The target is a PqqD family protein from Myxococcia, and the sequence studied may represent one domain of it. The binding site combines a strand (Q44 to L49), the loop residue N50 that follows it, and helical surfaces that include V52, G53, I56 and a stretch from D86 to K97. The binder is a nanobody.

Target sequence: MSGKQAKGGGKAKGGGKERRYRRHPDVAHRIIDGTAVIVVPATQSMHTLNEVGSFIWQSCEGKTEAEIVEAIVAEFEVDEATARADFAAFAADLIEKKMLVAQQE

Starting nanobody sequence: QVQLVESGGGLVQPGGSLRLSCAASGSDSNIDKMGWYRQAPGEQRESVASMLRDGTEYYADSVKGRFTISRDNAKNTVALQMNSLKPEDTAVYYCHAVSLRKYIIDHYWGQGTQVTVSS

A model of the two together, with the target as the first chain:
């Protein structure tokens, strides 16, 4: 299957509310050799992400779960159901740690 | 989230002993590695000893044979028995915990406890 050549026509932004993910504004992070390193000052903790986690971290800003899961499946050898379950668990963990936020937008 | 609470620091004479303890608590109790770092004034923080869940131990060369790490996996506690203490062991000792998850490695440190070895 070749080419999504649909460059013309503006894309309608989601006019309705959808849950979108954003990195928490109060954490600091760096990408070091493709690895995300995240510091959370409030809890004196540091977190490093593996390849998949770092990919999600770098690409998640402003996206829905469906968009993020689609990106994971496109980048890695993983089926959609597995990617969705793994992302859901990862996202919930990062939200609890104050590293990620999810908002209706 | 993991919170670490240290105890057991103090002032001791050279050749003496101290036992440090650390308890981990919080919503994430899956702790894969626990251990100790130390930092003396003007020095970089260095690893002292650590233990994996399976009991594998690691020690800095400067403390081998004098320090013994132990861990209670059920209670999520770690202890450091420090024998034959030297003035060079004077430092703030920090409890350290590592939690491994599918996409993420979490590192937590305690507030630190002072160990002073002095005549």
């Amino acid at each position: 299957m070749s080419g999504k050549q649909a460059k013309g026509g503006g894309k309608a932004k989601g006019g309705g509310k959808e849950r979108r993910y954003r990195r928490h504004p109060d954490v600091a992070h760096r990408i070091i050799d493709g690895t995300a390193v995240i510091v959370v000052p409030a809890t004196q903790s540091m977190h490093t992400l593996n390849e998949v986690g770092s990919f999600i971290w770098q690409s998640c800003e402003g996206k829905t779960e469906a968009e993020i899961v689609e990106a994971i499946v496109a980048e890695f050898e993983v089926d959609e159901a597995t990617a969705r379950a793994d992302f859901a668990a990862f996202a919930a963990d990062l939200i609890e740690k104050k590293m990620l936020v999810a908002q209706q937008e | 989230q993991v919170q670490l609470v240290e105890s057991g620091g103090g002032l001791v004479q050279p050749g003496g002993s101290l036992r440090l303890s650390c308890a981990a608590s919080g919503s994430d109790s899956n702790i894969d590695k626990m251990g100790w770092y130390r930092q003396a004034p003007g020095e970089q923080r260095e690893s002292v000893a650590s233990m994996l869940r399976d009991g594998t131990e690691y020690y800095a060369d400067s403390v081998k044979g004098r320090f013994t790490i132990s861990r209670d996996n059920a209670k999520n506690t770690v202890a450091l028995q420090m024998n034959s203490l030297k003035p060079e062991d004077t430092a703030v000792y920090y409890c350290h915990a590592v939690s491994l998850r599918k996409y993420i490695i979490d590192h937590y440190w305690g507030q630190g406890t002072q160990v002073t070895v002095s005549s």

Residues are numbered sequentially along each chain, not by an antibody numbering scheme. Every structure described here, and every gain, loss or absence of change, is a computational estimate rather than a measurement.

In the starting model, the nanobody's CDR3 loop runs along the target strand, with binder Y103, I105 and H107 forming backbone hydrogen bonds to target N50, T48 and M46, respectively. Binder R101, K102 and D106 form salt bridges with target D93, D86 and K97, in that order. Each variant carries one mutation and is compared with the template, the best design up to that point.

## Variant 1: position 105

Changing I to T at position 105 of the binder is predicted to be advantageous. Both residues contact the target through the same backbone hydrogen bond to T48, so the contacts do not explain the gain. Threonine keeps the branched shape that suits an extended strand while being smaller and more polar, which may help where the side chain has no hydrophobic partner. The mutation enters the template.

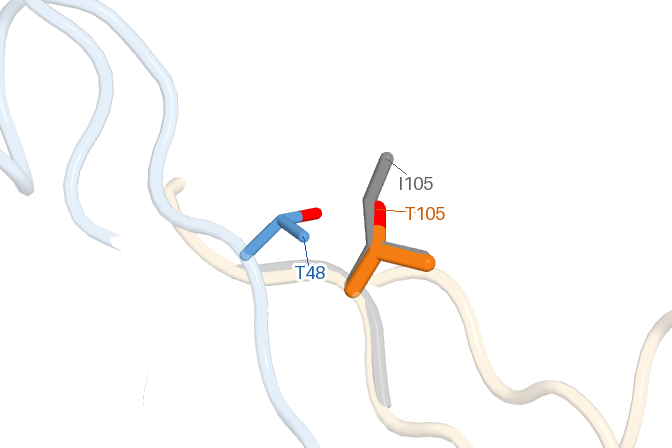
I to T at binder position 105 beside target T48, with the old side chain in gray, the new one in orange and the target in blue. In every panel, a dashed line is a polar contact in that particular model; a bond that most other predictions lack is treated as absent in the text.

## Variant 2: position 103

Y to M at position 103 is predicted to be tolerated, with little change in affinity. The tyrosine lies against target N50, V52, G53, I56, D86 and F90 and forms a hydrogen bond with D86. Methionine loses that bond and the I56 contact, and neighboring binder K102 no longer rests against D86. It retains the other contacts and the backbone bond to N50, suggesting that a long, flexible hydrophobic side chain can fill much of the same space. The template keeps Y103.

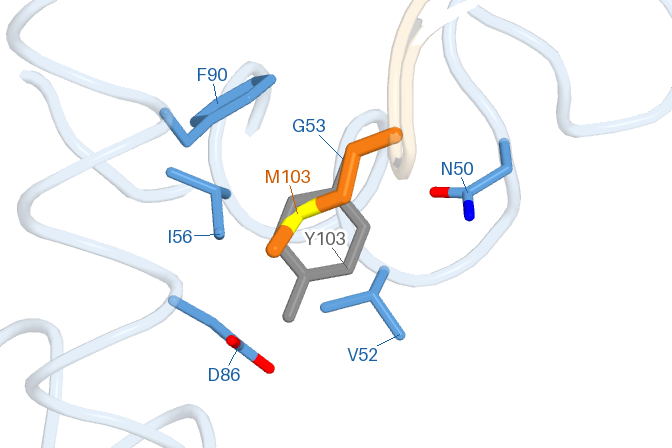
Y to M at binder position 103, with target N50, V52, G53, I56, D86 and F90.

## Variant 3: position 102

With K to G at position 102, predicted affinity is much lower. The lysine lies against target D86, forms a salt bridge with it, and makes a backbone hydrogen bond to target N50. Glycine only grazes N50, and the hydrogen bond from binder S27 to target E96 also disappears. Loss of the charge pair, perhaps together with a looser loop, is the likely cause. K102 is retained.

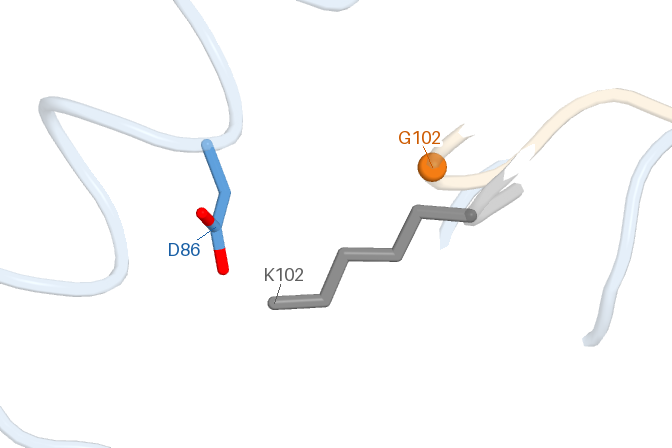
K to G at binder position 102, with target D86.

## Variant 4: position 106

D to G at position 106 leaves predicted affinity about the same. The aspartate contacts and hydrogen-bonds to target H47 and pairs with target K97, but also sits near the similarly charged target D93. Glycine makes only marginal contact with M46 and H47. Meanwhile, binder D28 in CDR1 takes up a salt bridge with K97 and comes near D93 itself. This exchange of one aspartate for another may explain the neutral result. The template is unchanged.

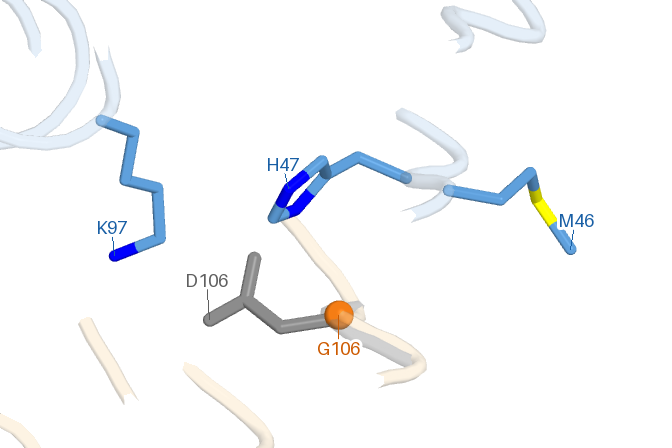
D to G at binder position 106, with target M46, H47 and K97.

## Variant 5: position 103

Substituting Y to I at position 103 is predicted to be severely damaging. The variant cannot be placed reliably on the target, so there are no new contacts to compare with those of tyrosine. Isoleucine is hydrophobic, like methionine, but branches close to the backbone and may be unable to reach across the surface formed by target V52, G53, I56 and F90. Tyrosine stays.

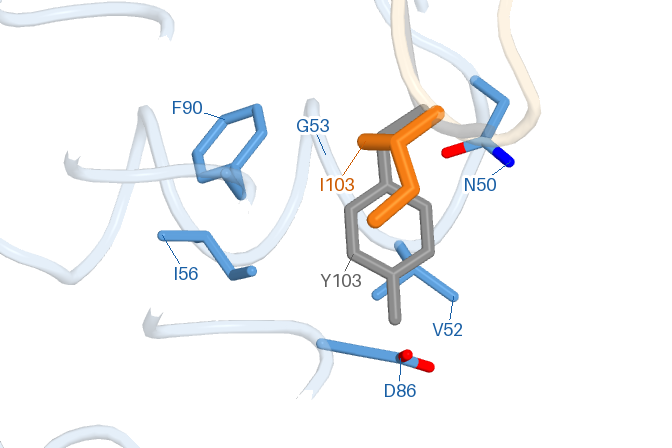
Y to I at binder position 103, with target N50, V52, G53, I56, D86 and F90.

## Variant 6: position 101

R to K at position 101 is predicted to improve binding. Both residues lie against target D93 and form a salt bridge with it, and both are near the positive charge of target K97. Lysine's smaller charged group may fit more easily between these opposite charges, although the contacts themselves show no difference. K101 joins T105 in the template.

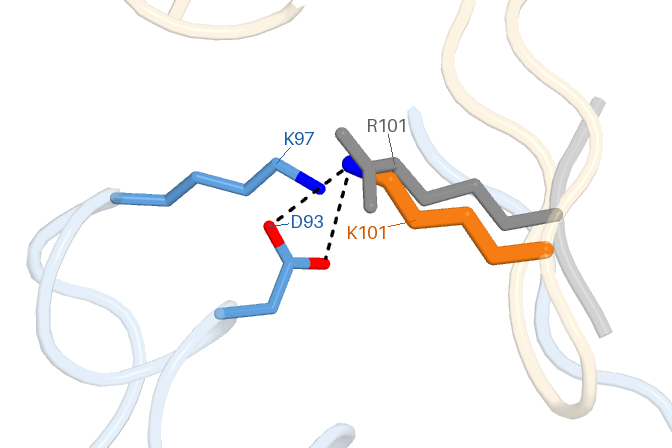
R to K at binder position 101, with target D93 and K97.

## Variant 7: position 99

Predicted affinity is higher with S to I at position 99. Neither residue touches the target consistently, so any benefit is presumably indirect. Isoleucine favors an extended backbone and could help hold CDR3 in its bound shape, but this is an inference. I99 is carried forward with K101 and T105.

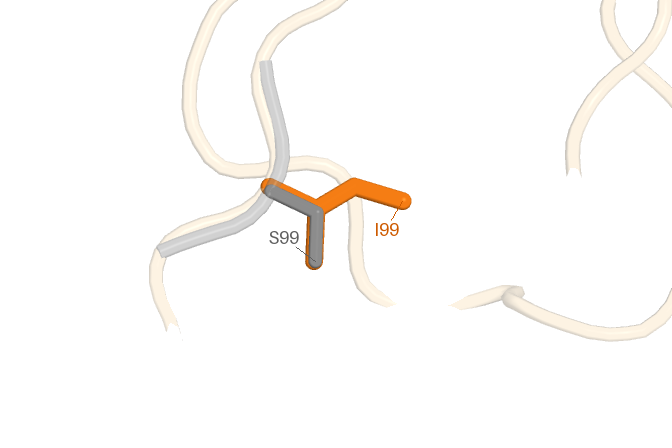
S to I at binder position 99, with no target residue close enough to be drawn.

## Variant 8: position 108

Y to P at position 108 is predicted to impair binding strongly. The tyrosine rests against S45 and H47 of the target strand, whereas proline makes no lasting contact. Elsewhere, binder I104 gains contact with target M99 and binder H107 a hydrogen bond to target T48, while S27 loses its bond to target E96 and K101 fits less closely against target D93. Proline removes the aromatic surface and constrains the backbone, and either effect could unsettle the loop. The mutation is not adopted.

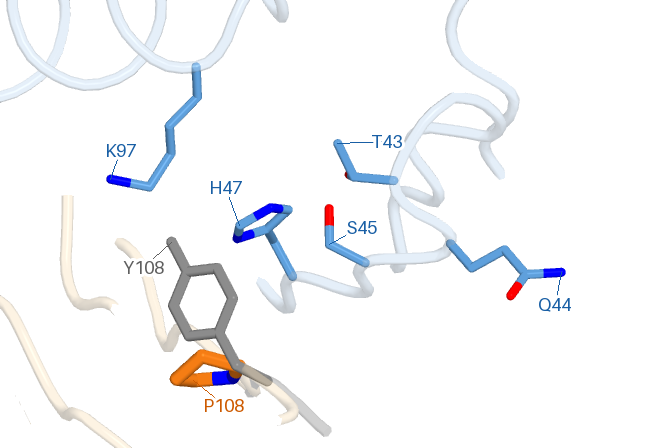
Y to P at binder position 108, with target T43, Q44, S45, H47 and K97.

## Variant 9: position 103

On the updated template, Y to M at position 103 is again predicted to be tolerated. Methionine keeps the backbone bond to target N50 and the contacts with V52, G53, D86 and F90, trading I56 for closer contact with N50. Binder I104 loses contact with target F90, and binder Q1 gains a hydrogen bond to the backbone of target E96. The result suggests that covering this surface matters more than having an aromatic ring. With no clear gain, Y103 remains.

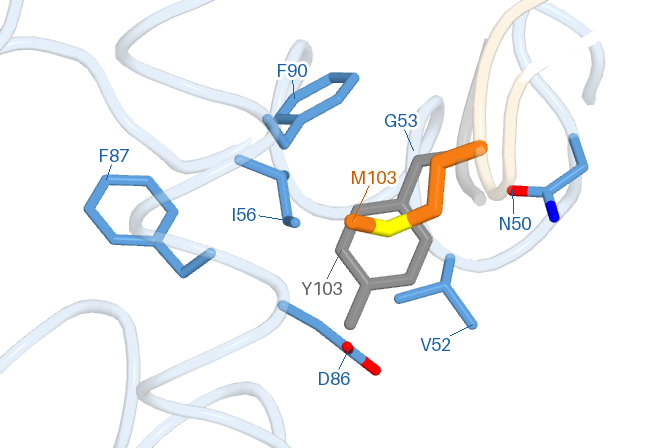
Y to M at binder position 103, with target N50, V52, G53, I56, D86, F87 and F90.

## Variant 10: position 104

A large drop in predicted affinity follows I to F at position 104. The isoleucine sits against target H47, L49 and F90. Phenylalanine keeps L49 and F90 but leaves H47 and extends to D93, L94 and K97. Binder Y103 gains contact with target N50 and a hydrogen bond to D86, while binder Q1 and K101 lose close contact with target K97 and D93, respectively. The ring probably crowds the charged part of the helix, so touching more of the target need not mean a better fit. I104 is kept.

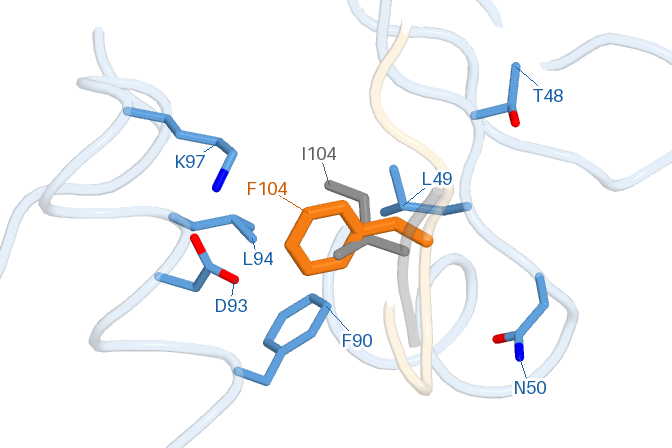
I to F at binder position 104, with target T48, L49, N50, F90, D93, L94 and K97.

## Variant 11: position 103

Y to Q at position 103 is predicted to impair binding. Glutamine preserves the backbone bond to target N50 and touches N50, G53 and F90, but gives up V52, I56 and D86. Binder I104 also loses contact with target F90. Glutamine is similar in length to methionine, so its polar amide seems the likelier reason for the poorer match to this largely hydrophobic surface. The template stays as it is.

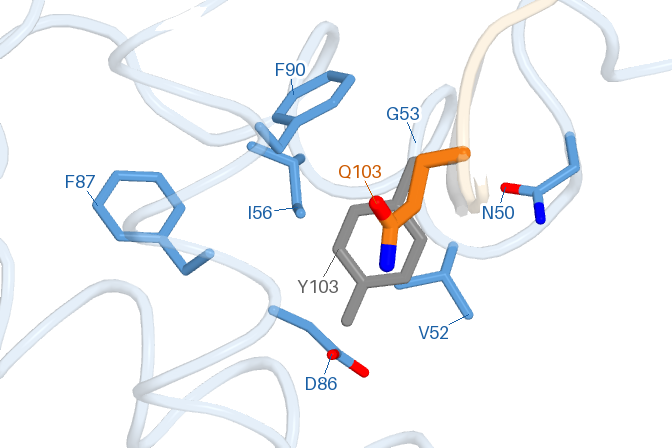
Y to Q at binder position 103, with target N50, V52, G53, I56, D86, F87 and F90.

## Variant 12: position 103

Y to I at position 103, now on the template containing I99 and K101, is predicted to be damaging, though less severely than before. This time the model shows the backbone bond to target N50 intact, with isoleucine touching only N50 and F90. Contacts with V52, G53, I56 and D86 are lost, consistent with insufficient reach. Binder I104 shifts from target F90 to M99, and small gains at binder Q1 and D106 evidently do not compensate. Y103 is retained.

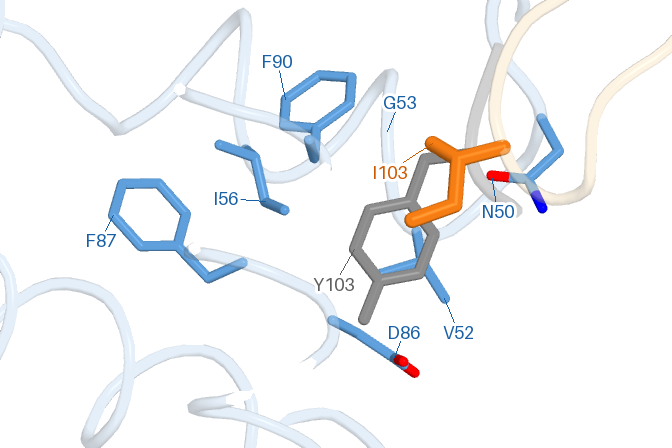
Y to I at binder position 103, with target N50, V52, G53, I56, D86, F87 and F90.

## Variant 13: position 103

Predicted affinity is lower with Y to D at position 103. Aspartate keeps the backbone bond to target N50, adds a further hydrogen bond to it and touches F90, but loses V52, G53, I56 and D86. Binder I104 again moves from target F90 to M99. A short, negatively charged side chain appears ill suited to a hydrophobic surface bordered by an acidic residue, even with the extra bond. The mutation is not carried forward.

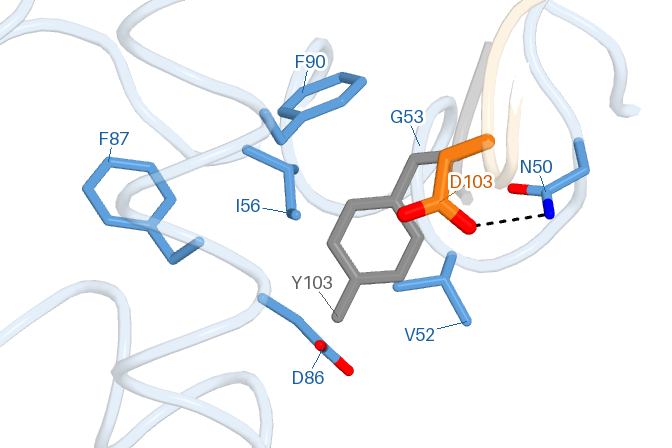
Y to D at binder position 103, with target N50, V52, G53, I56, D86, F87 and F90.

## Variant 14: position 105

T to H at position 105 is predicted to be highly damaging. The backbone bond to target T48 persists, but binder Y108 loses contact with target H47, and binder D28 moves away from target D93. These changes do not readily account for so large an effect. Unlike isoleucine and threonine, histidine is not branched next to the backbone, and it may support the paired strand less well. The template keeps T105.

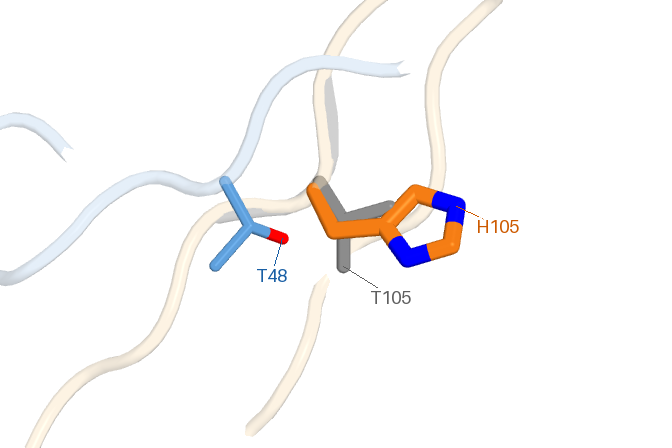
T to H at binder position 105, with target T48.

## Variant 15: position 108

For Y to D at position 108, predicted affinity is far lower. Aspartate only brushes target Q44 and S45, in place of tyrosine's close contact with S45 and H47. Since both aspartate and proline fare badly, the loss of tyrosine's broad side chain is a more likely common cause than backbone constraint alone. Y108 stays.

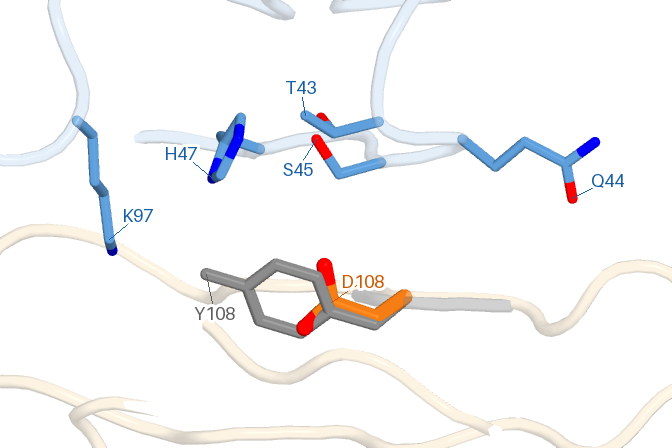
Y to D at binder position 108, with target T43, Q44, S45, H47 and K97.

## Variant 16: position 102

The mutation K to F at position 102 is predicted to impair binding. Like glycine, phenylalanine loses the interactions with target D86 and the backbone bond to N50, which it only skims. Binder Y103 leaves target V52 and forms a hydrogen bond with D93, while binder K101 loosens against D93. Neither a minimal nor a bulky uncharged residue replaces lysine, which points to the value of a positive charge facing D86. K102 remains.

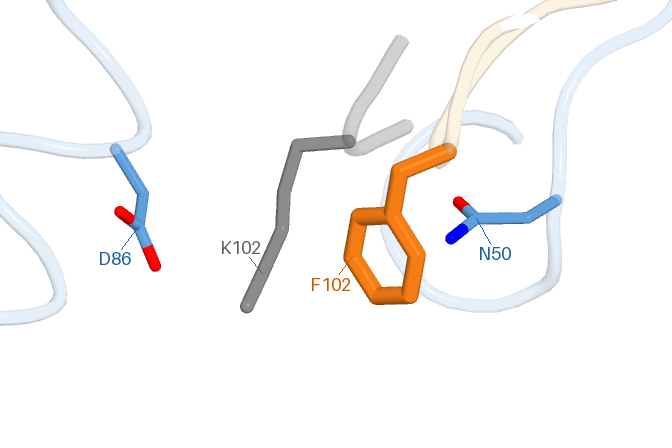
K to F at binder position 102, with target N50 and D86.

## Variant 17: position 27

S to N at position 27, in CDR1, is predicted to be tolerated, with no clear change in affinity. Both side chains are small and polar, and both form a hydrogen bond with target E96, which probably explains their equivalence. The template retains serine.

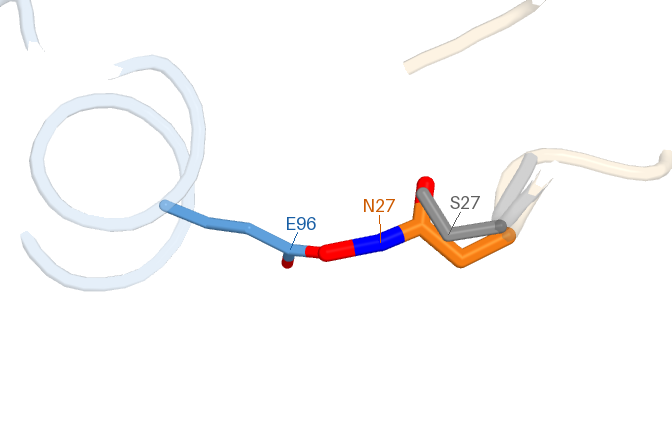
S to N at binder position 27, with target E96.

## Final design

The best design carries S to I at position 99, R to K at position 101 and I to T at position 105. Its predicted affinity is much higher than that of the starting nanobody, and its interface is modelled with confidence. None of these mutations adds a direct contact of its own, so the gain may come from better support of the existing ones.

Final nanobody sequence: QVQLVESGGGLVQPGGSLRLSCAASGSDSNIDKMGWYRQAPGEQRESVASMLRDGTEYYADSVKGRFTISRDNAKNTVALQMNSLKPEDTAVYYCHAVILKKYITDHYWGQGTQVTVSS

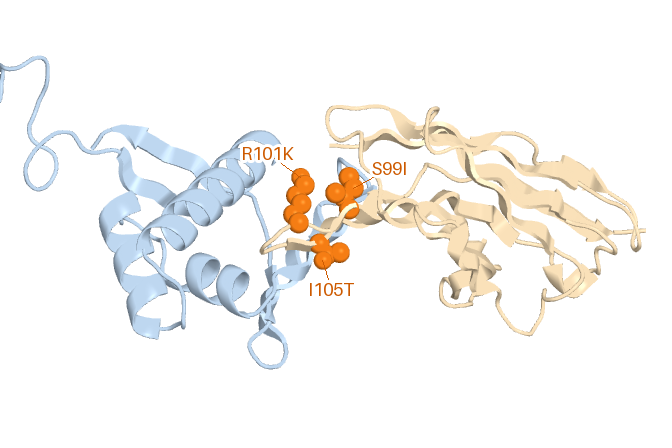
The final complex, with the target in pale blue, the binder in pale orange and the side chains that differ from the start as orange spheres.

The predictions favor a binder whose backbone pairs with the target strand, with positions 103, 105, 107 and 109 bonded to target N50, T48, M46 and Q44. Position 103 calls for a long, largely hydrophobic side chain, tyrosine or methionine, that reaches target V52, G53 and F90. Position 104 favors the compact isoleucine against target L49 and F90, and position 108 favors tyrosine against target S45 and H47. Lysines at 101 and 102 complement target D93 and D86, while threonine at 105 and isoleucine at 99 appear to help indirectly. Positions 27 and 106 accept the replacements tested.

The same predictions argue against isoleucine, glutamine or aspartate at 103, uncharged replacements at 102, a bulky ring at 104 or 105, and proline or aspartate in place of the tyrosine at 108.